# Editing an antibody against a Treponema dehydratase

Our target was beta-hydroxyacyl-ACP dehydratase from Treponema: MIIEHDELSTLVPHSGKMFIIDRISDADAKAWKIESQTKITRDFMFYDEKLDAAPNYACFEIIAQTISALTGLYARENGLPPNMGFILSVSNLHFEFDSIKEGQIVTAQAQREAAVDNVYSFTAELFLDGKPAGSGNLTVMEASE

We began with this antibody Fv, numbered sequentially along each chain: VH: QVQLQESGPGLVKPSETLSLTCTVSGFEFSFAYIHWVRQAPGKGLEWLGVINGDGNPTYNTPFTSRLTISVDTSKNQFSLKLSSVTAADTAVYYCAREGYSGSFHWGQGTLVTVSS VL: EIVLTQSPDFQSVTPKEKVTITCRASQSVSKYLHWYQQKPDQSPKLLIKHASTLESGIPSRFSGSGSGTDFTLTINSLEAEDAATYYCQQLFDYPFTFGQGTKLEIK

Predicted starting complex, target first:
């Protein structure tokens, strides 16, 4: 399943410059798997003009919004209202690069590994220009009634 | 639903240029990575190169002087040109899209024979 | 360039037996290694991605293991349809090289 920018903006709470992912290139909400792509431009929220690049920690926000899109897609497919999530923890986050240059594409893949009540464990993998470039584990709490 | 289909001339004379196209659908070109791989009859798989949707290629080192990979987004096509071919370039040529989790989605392949 | 060396080059196997194929990388590729099955006149078919993840639609008799430099593809109970050539490919760094292949035949 492919979700382009205009539709994608309806699945996440972020808007304007705060919404930084460009598209979903693959998703399976039933399997809790998603892939996003973000092309780095000079208009990118985290673009640092002194660095002439985006710093690698921008990928944390890319991953967070990728997971948010997955939860939004799941809610829509199941007739549920949109729901907020909070990142409780991040562990083993590793980047093979210091910065991302203009024109480079960051691919973020996220998969849910476990769920206990409203707390979800995700693995995330990063690819820069088609090569493996990092990974991490995230624990997310869904804010529900 | 990613679809890739290679097409080419089938037969090419030695010293001429081999030209192939890969017609694609089911994904966004500006975010795509398309790989070319070949397989000589009875031999293993050989990675030739990759291109992104902006037209920026990376070539396997032995081919840097002879190989050109390009994209035409208006035609949904990726192209391969290999100059100065010899019988050693006879192979089935595949295009493949790099998918999620690093998976390759392969075309059916097209045989190119280099012969007088 | 990362060189992948498969073993064995060829194996003749009785149905229902366990088959093990290895792939050794000249340097670490972490988990970024795929296994493919190829039958005559067909494109390669992905079996295992990232060393151990079974591709959707692939029978559970196929499994993969390993990381770093040493990887194994296992077929736990060989079926006649598994006669094919098997390749590993690393996707850690360009060029995305392949192993030389392992041909399996049925006795």
């Amino acid at each position: 399943m492919i979700i382009e920018h205009d539709e994608l903006s309806t699945l996440v709470p972020h808007s304007g410059k705060m919404f930084i992912i460009d598209r979903i290139s693959d998703a399976d909400a039933k399997a809790w798997k998603i892939e996003s792509q973000t092309k780095i431009t000079r208009d990118f929220m985290f673009y640092d003009e002194k660095l002439d690049a985006a710093p690698n920690y921008a990928c944390f926000e890319i991953i967070a919004q990728t997971i948010s899109a997955l939860t939004g897609l799941y809610a829509r497919e199941n007739g549920l209202p949109p729901n907020m999530g909070f990142i409780l923890s991040v562990s083993n986050l590793h980047f093979e690069f210091d910065s991302i240059k203009e024109g480079q594409i960051v691919t973020a893949q996220a998969q849910r590994e476990a769920a206990v009540d409203n707390v979800y464990s995700f693995t995330a993998e990063l690819f820069l220009d088609g090569k493996p470039a990092g990974s991490g584990n995230l624990t997310v709490m869904e804010a529900s009634e | 639903q990613v679809q890739l289909q290679e097409s080419g001339p089938g037969l090419v004379k030695p010293s001429e240029t081999l030209s192939l196209t890969c017609t694609v659908s089911g994904f966004e070109f500006s975010f795509a990575y398309i790989h070319w791989v070949r397989q000589a009859p009875g031999k293993g798989l050989e990675w030739l190169g990759v291109i992104n949707g902006d037209g920026n290629p990376t070539y396997n080192t032995p081919f840097t002087s002879r190989l050109t990979i390009s994209v035409d987004t208006s035609k949904n096509q990726f192209s391969l040109k290999l100059s100065s071919v010899t019988a050693a370039d006879t192979a089935v040529y595949y295009c493949a899209r790099e998918g999620y989790s690093g998976s390759f989605h392969w075309g059916q392949g097209t045989l190119v024979t280099v012969s007088s | 360039e990362i060189v992948l060396t498969q073993s064995p080059d060829f194996q003749s196997v009785t149905p229902k037996e366990k088959v093990t194929i290895t792939c050794r990388a000249s340097q670490s590729v972490s988990k970024y290694l795929h296994w493919y099955q190829q039958k005559p006149d067909q494109s390669p078919k992905l079996l295992i991605k990232h060393a151990s993840t079974l591709e959707s639609g692939i029978p559970s008799r196929f499994s993969g293991s390993g990381s770093g430099t040493d990887f194994t593809l296992t077929i736990n109970s060989l079926e006649a349809e598994d006669a094919a050539t098997y390749y590993c490919q690393q996707l850690f760094d360009y060029p995305f090289t392949f192993g030389q292949g392992t041909k399996l035949e049925i006795k």

Every structure and binding outcome here came from computation rather than experiment.

## Candidate 1

First came heavy F31M, D54F and S101G. Heavy F31 had nestled among target D22, R23, Q37, T38, K39 and I105. Heavy D54 had salt-bridged target K39, and heavy S101 had hydrogen-bonded target Q109.

Once these edits were made, the antibody was predicted to bind far more loosely. It could not be placed reliably, so we could not single out an edit.

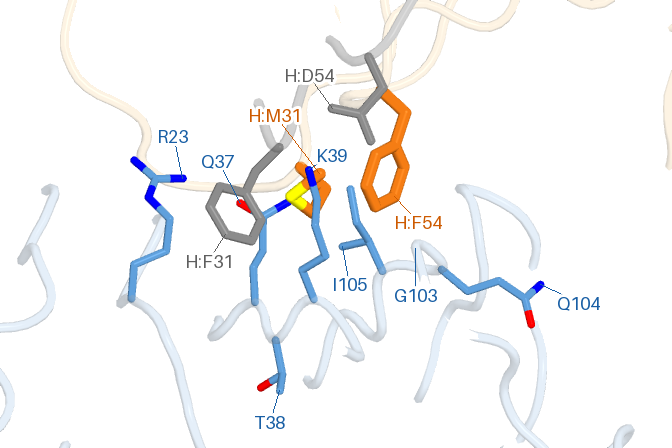
Heavy F31M and D54F overlaid on the earlier pose near target R23, Q37 and K39, with old side chains gray, new ones orange and target residues blue. Only one of the repeated predictions is pictured each time, with dashes for its possible hydrogen bonds; the text follows the consensus of the predictions, so the two can differ.

## Candidate 2

Next came heavy E28F, S30T and D54R. Heavy E28 had rested against target R23, near the like-charged E4, while heavy D54 and the backbone of heavy S30 had engaged target K39.

Following these edits, the modelled complex showed severely impaired binding, with no dependable structure to explain why. The starting design remained the running best.

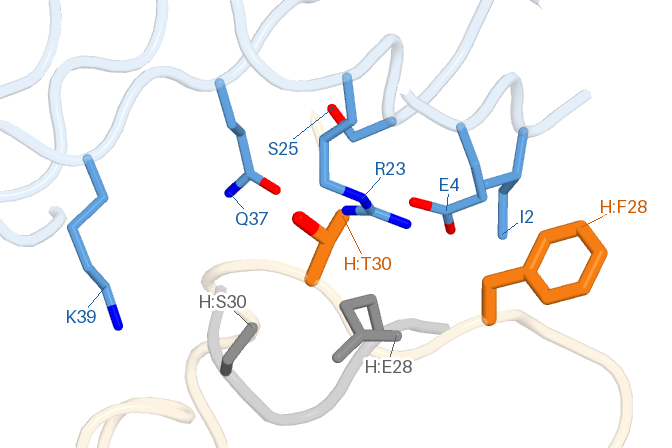
Heavy E28F and S30T overlaid on the earlier pose near target E4, R23 and K39.

## Candidate 3

Light F92Y added a hydroxyl to a ring that had only grazed target K131 and P132.

The change was roughly neutral for predicted binding and was not kept. Tyrosine stayed just as peripheral, probably leaving its hydroxyl little to do.

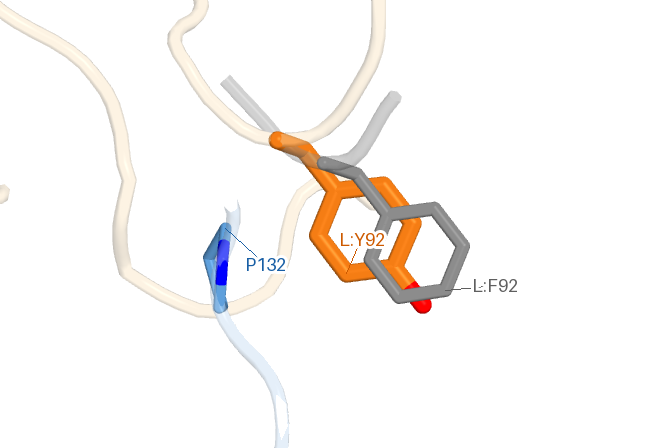
Light F92Y beside target P132.

## Candidate 4

Here light F92Y returned with heavy Y100K and G102R. Heavy Y100 had lain against target D26 and E35, and heavy G102 had scarcely reached target Q109.

For this variant, predicted affinity improved, making it the running best. Heavy K100 salt-bridged target D26, which also gained a hydrogen bond from heavy S101. Heavy R102 lay against target F127 and P132 and hydrogen-bonded the G130 backbone.

Since light F92Y alone had done little, the heavy pair likely mattered more: lysine complemented an acidic patch, and arginine reached a surface that glycine could not.

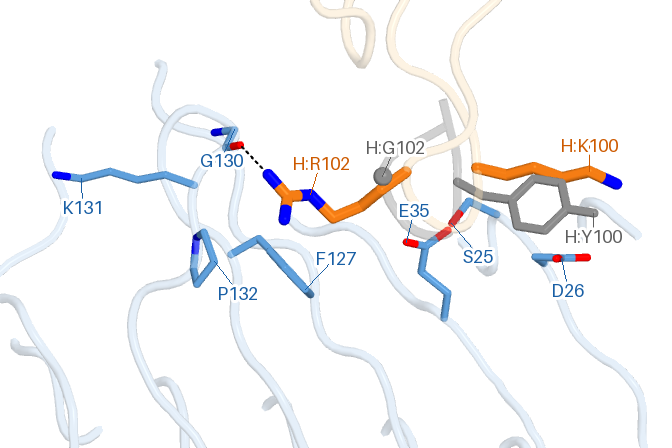
Heavy Y100K and G102R near target D26, F127 and P132, with the old binder overlaid on the new pose.

## Candidate 5

Then came heavy K100E and S101R with light Y32F. Both heavy residues had engaged target D26, while light Y32 had hydrogen-bonded target E125 and leaned on F127 and P132.

The predicted effect was much weaker binding. No trustworthy pose emerged, but a carboxylate facing target D26 and the loss of the tyrosine hydroxyl were both plausible costs.

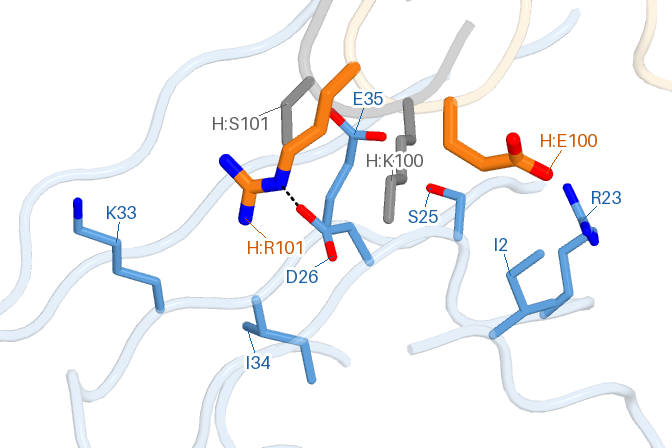
Heavy S101R and K100E near target D26 and E35.

## Candidate 6

This one combined heavy E28A, F31W and R102K with light L91F. Heavy E28 had salt-bridged target R23, heavy F31 had sat by target Q37, and heavy R102 had spanned target F127, G130 and P132. Light L91 had brushed target P132.

With these edits applied, predicted binding was greatly reduced. Heavy A28 lost contact, and heavy K102 kept target F127 but traded G130 and P132 for a salt bridge to E35. Heavy S101 lost its hydrogen bonds too. Those losses may have mattered, since heavy W31 still filled its site and light F91 now pressed on target P132.

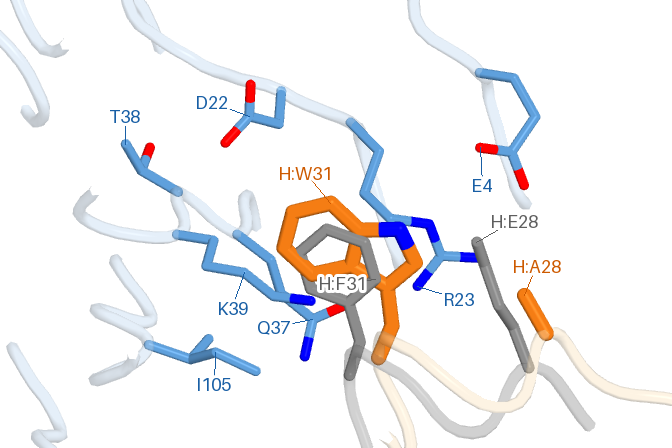
Heavy F31W and E28A near target E4, R23 and Q37.

## Candidate 7

Next were heavy E28D, S30D and P57T with light Y92M. Heavy E28 had paired with target R23, and heavy S30's backbone with target K39. Heavy P57 had made no lasting contact, and light Y92 had skimmed target K131 and P132.

Once this variant was adopted, the antibody was predicted to bind more tightly, and it became the running best. Light M92 settled against target P132, but heavy D28 lost the salt bridge and heavy D30 only grazed target K39 and I105. Heavy T57 stayed clear. These contacts did not readily explain the gain.

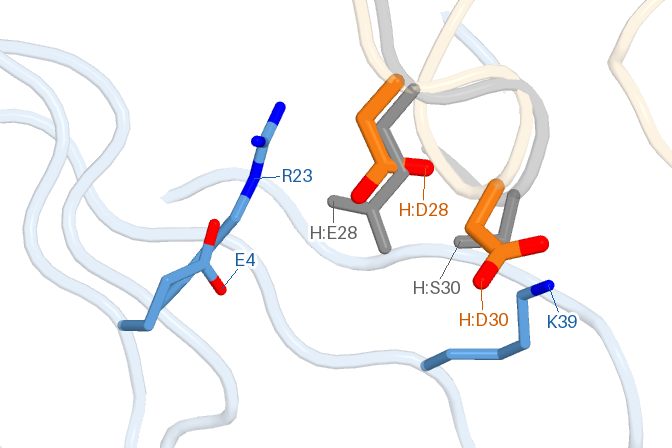
Heavy E28D and S30D near target E4, R23 and K39.

## Candidate 8

Heavy F31H, Y33L and R102D arrived with light Y32N. Heavy F31 had covered the patch around target Q37, and heavy Y33 had touched target D129 and G130. Heavy R102 and light Y32 had shared target F127 and P132.

Following these edits, the modelled complex showed badly impaired binding and no settled arrangement. Stripping so much packing at once may have been responsible.

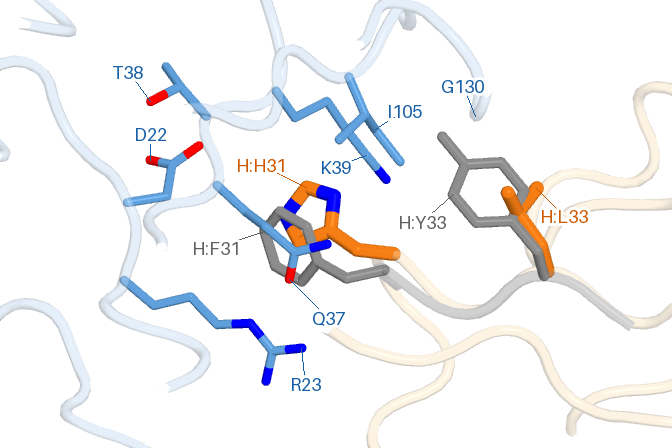
Heavy F31H and Y33L overlaid on the earlier pose near target R23, Q37 and G130.

## Candidate 9

Heavy Y33I stood alone. The tyrosine had rested on target D129 and G130 and hydrogen-bonded the latter's backbone.

The change helped predicted binding and entered the running best. Isoleucine kept only target D129, but heavy N52 gained hydrogen bonds to target D129 and the G103 backbone, and heavy F31 reached target T38. Perhaps the smaller side chain let its neighbours seat better.

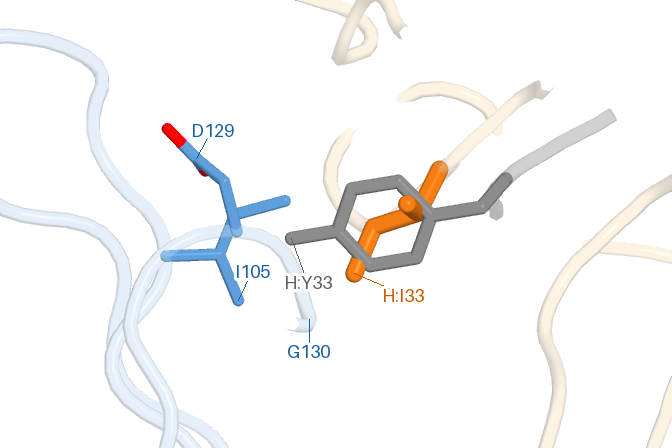
Heavy Y33I near target I105, D129 and G130.

## Candidate 10

Here we had heavy D54E and R102N with light Y32N. Heavy D54 had contacted target K39 and G103, and the other two had covered target F127 and P132.

For this variant, computed affinity declined. Heavy E54 preserved its contacts, but the asparagines packed less and lost the hydrogen bonds to target G130 and E125. They were probably too short for this surface.

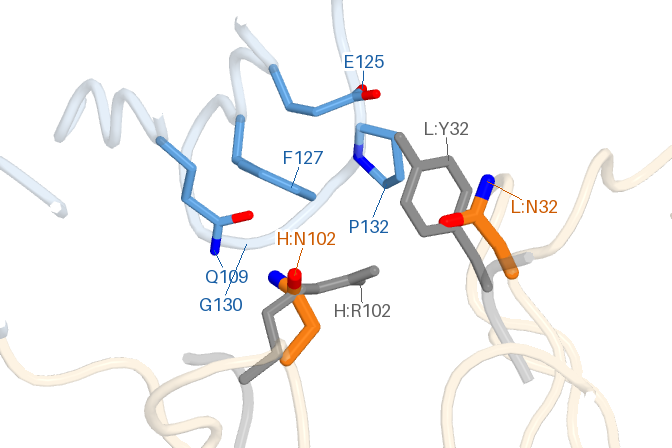
Heavy R102N and light Y32N near target E125, F127 and P132.

## Candidate 11

Heavy F31I, E98L and S101R came with light L91R. Heavy F31 had touched target D22, R23, Q37 and T38, and heavy S101 had bonded to target D26 and E35. Heavy E98 and light L91 had merely brushed target G130 and P132, respectively.

The predicted effect was far weaker binding. Heavy L98 now rested on target G130, and light R91 stayed marginal. Heavy I31 retained only target R23 and Q37, while heavy R101 took over heavy K100's salt bridge to target D26. Thinner packing and competition for one carboxylate were possible causes.

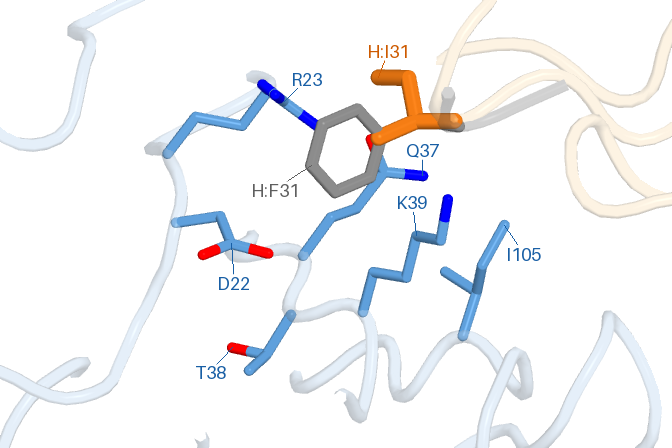
Heavy F31I near target D22, R23, Q37 and T38.

## Candidate 12

Next, heavy F31Y joined light L91T, Y94Q and F96Y. Heavy F31 had occupied its site by target Q37, light L91 had grazed target P132, and light Y94 and F96 had leaned on target K131.

With these edits applied, binding was expected to be sharply reduced. No reliable pose resulted, so disturbed aromatic packing remained only a guess.

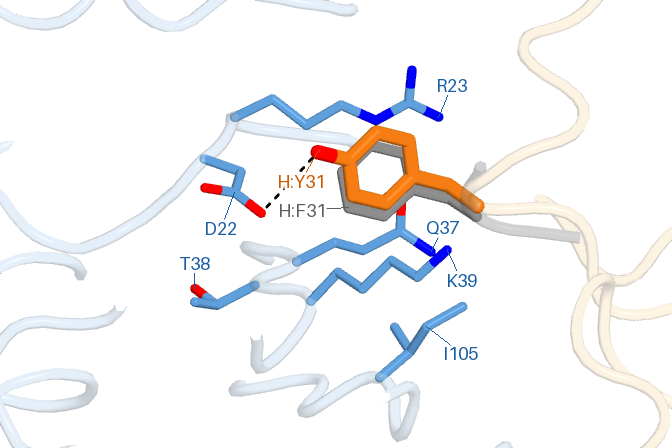
Heavy F31Y near target R23, Q37 and I105.

## Candidate 13

Heavy I33R accompanied light L91D and D93Q. Heavy I33 had touched target D129, light L91 had skimmed target P132, and light D93 had salt-bridged target K131.

Once these edits were in place, the antibody was predicted to bind much more loosely. Its placement was uncertain, though renewed bulk at heavy 33 or the lost charge at light 93 could have contributed.

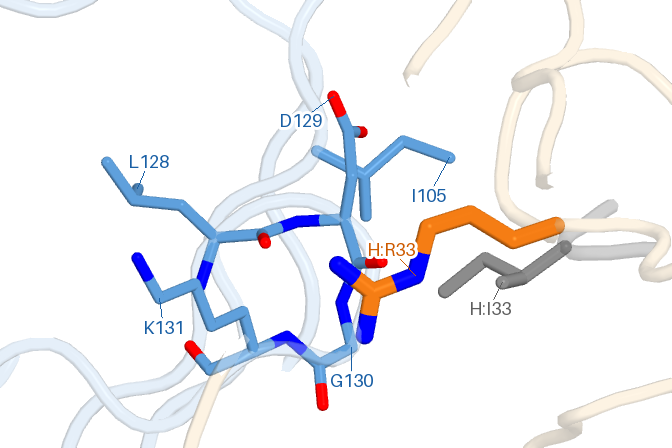
Heavy I33R overlaid on the earlier pose near target D129, G130 and K131.

## Candidate 14

Heavy D30E lengthened an aspartate that, in the running best, salt-bridged target K39.

Following this edit, the modelled complex showed essentially unchanged binding, so aspartate stayed. Glutamate kept the bridge and added packing against that lysine, suggesting that either length fitted.

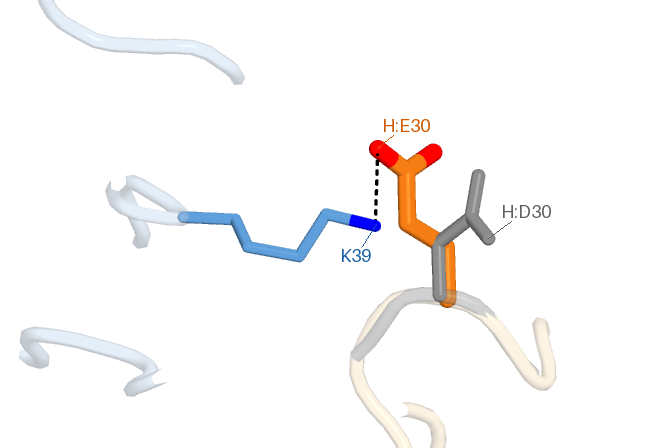
Heavy D30E beside target K39.

## Candidate 15

Heavy D54R reversed the charge of a residue that had salt-bridged target K39 and rested on G103.

The change was about neutral for predicted binding and was not kept. Arginine still touched target G103 but brought positive charge near K39. Apparently this bridge was dispensable, perhaps because heavy D30 also engaged that lysine.

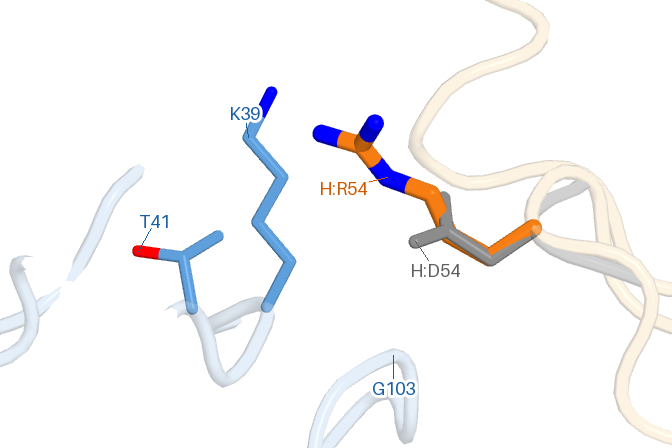
Heavy D54R near target K39, T41 and G103.

## What the target wanted

Candidate 9 was the overall best, with a confidently modelled interface and far better predicted binding than the start. It carried heavy E28D, S30D, Y33I, P57T, Y100K and G102R, plus light F92M: VH: QVQLQESGPGLVKPSETLSLTCTVSGFDFDFAIIHWVRQAPGKGLEWLGVINGDGNTTYNTPFTSRLTISVDTSKNQFSLKLSSVTAADTAVYYCAREGKSRSFHWGQGTLVTVSS VL: EIVLTQSPDFQSVTPKEKVTITCRASQSVSKYLHWYQQKPDQSPKLLIKHASTLESGIPSRFSGSGSGTDFTLTINSLEAEDAATYYCQQLMDYPFTFGQGTKLEIK

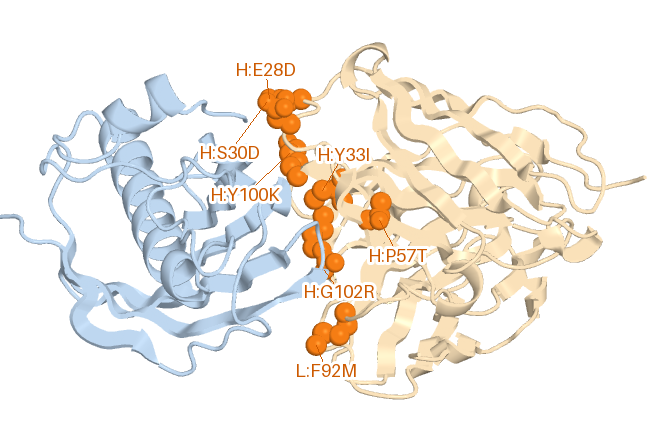
The final complex, with the target pale blue, the binder pale orange and side chains differing from the start as orange spheres.

So what did the predictions favor? At target D26, they favored lysine at heavy 100 beside a small hydrogen-bonding serine at heavy 101. Over target F127 and P132, they favored heavy R102 and light Y32, both large enough to pack and hydrogen-bond. Heavy F31 covered the patch around target Q37, while acidic light D93 and aromatic light Y94 and F96 held target K131. Compact isoleucine at heavy 33, by target D129, was the only gain traced to a single edit. Heavy 30 and 54, near target K39, allowed some latitude.

The predictions disfavored acids at heavy 100 or 102, arginine at heavy 101, shorter side chains over target F127, and replacing heavy F31. Each of those warnings, however, rested on candidates carrying several edits.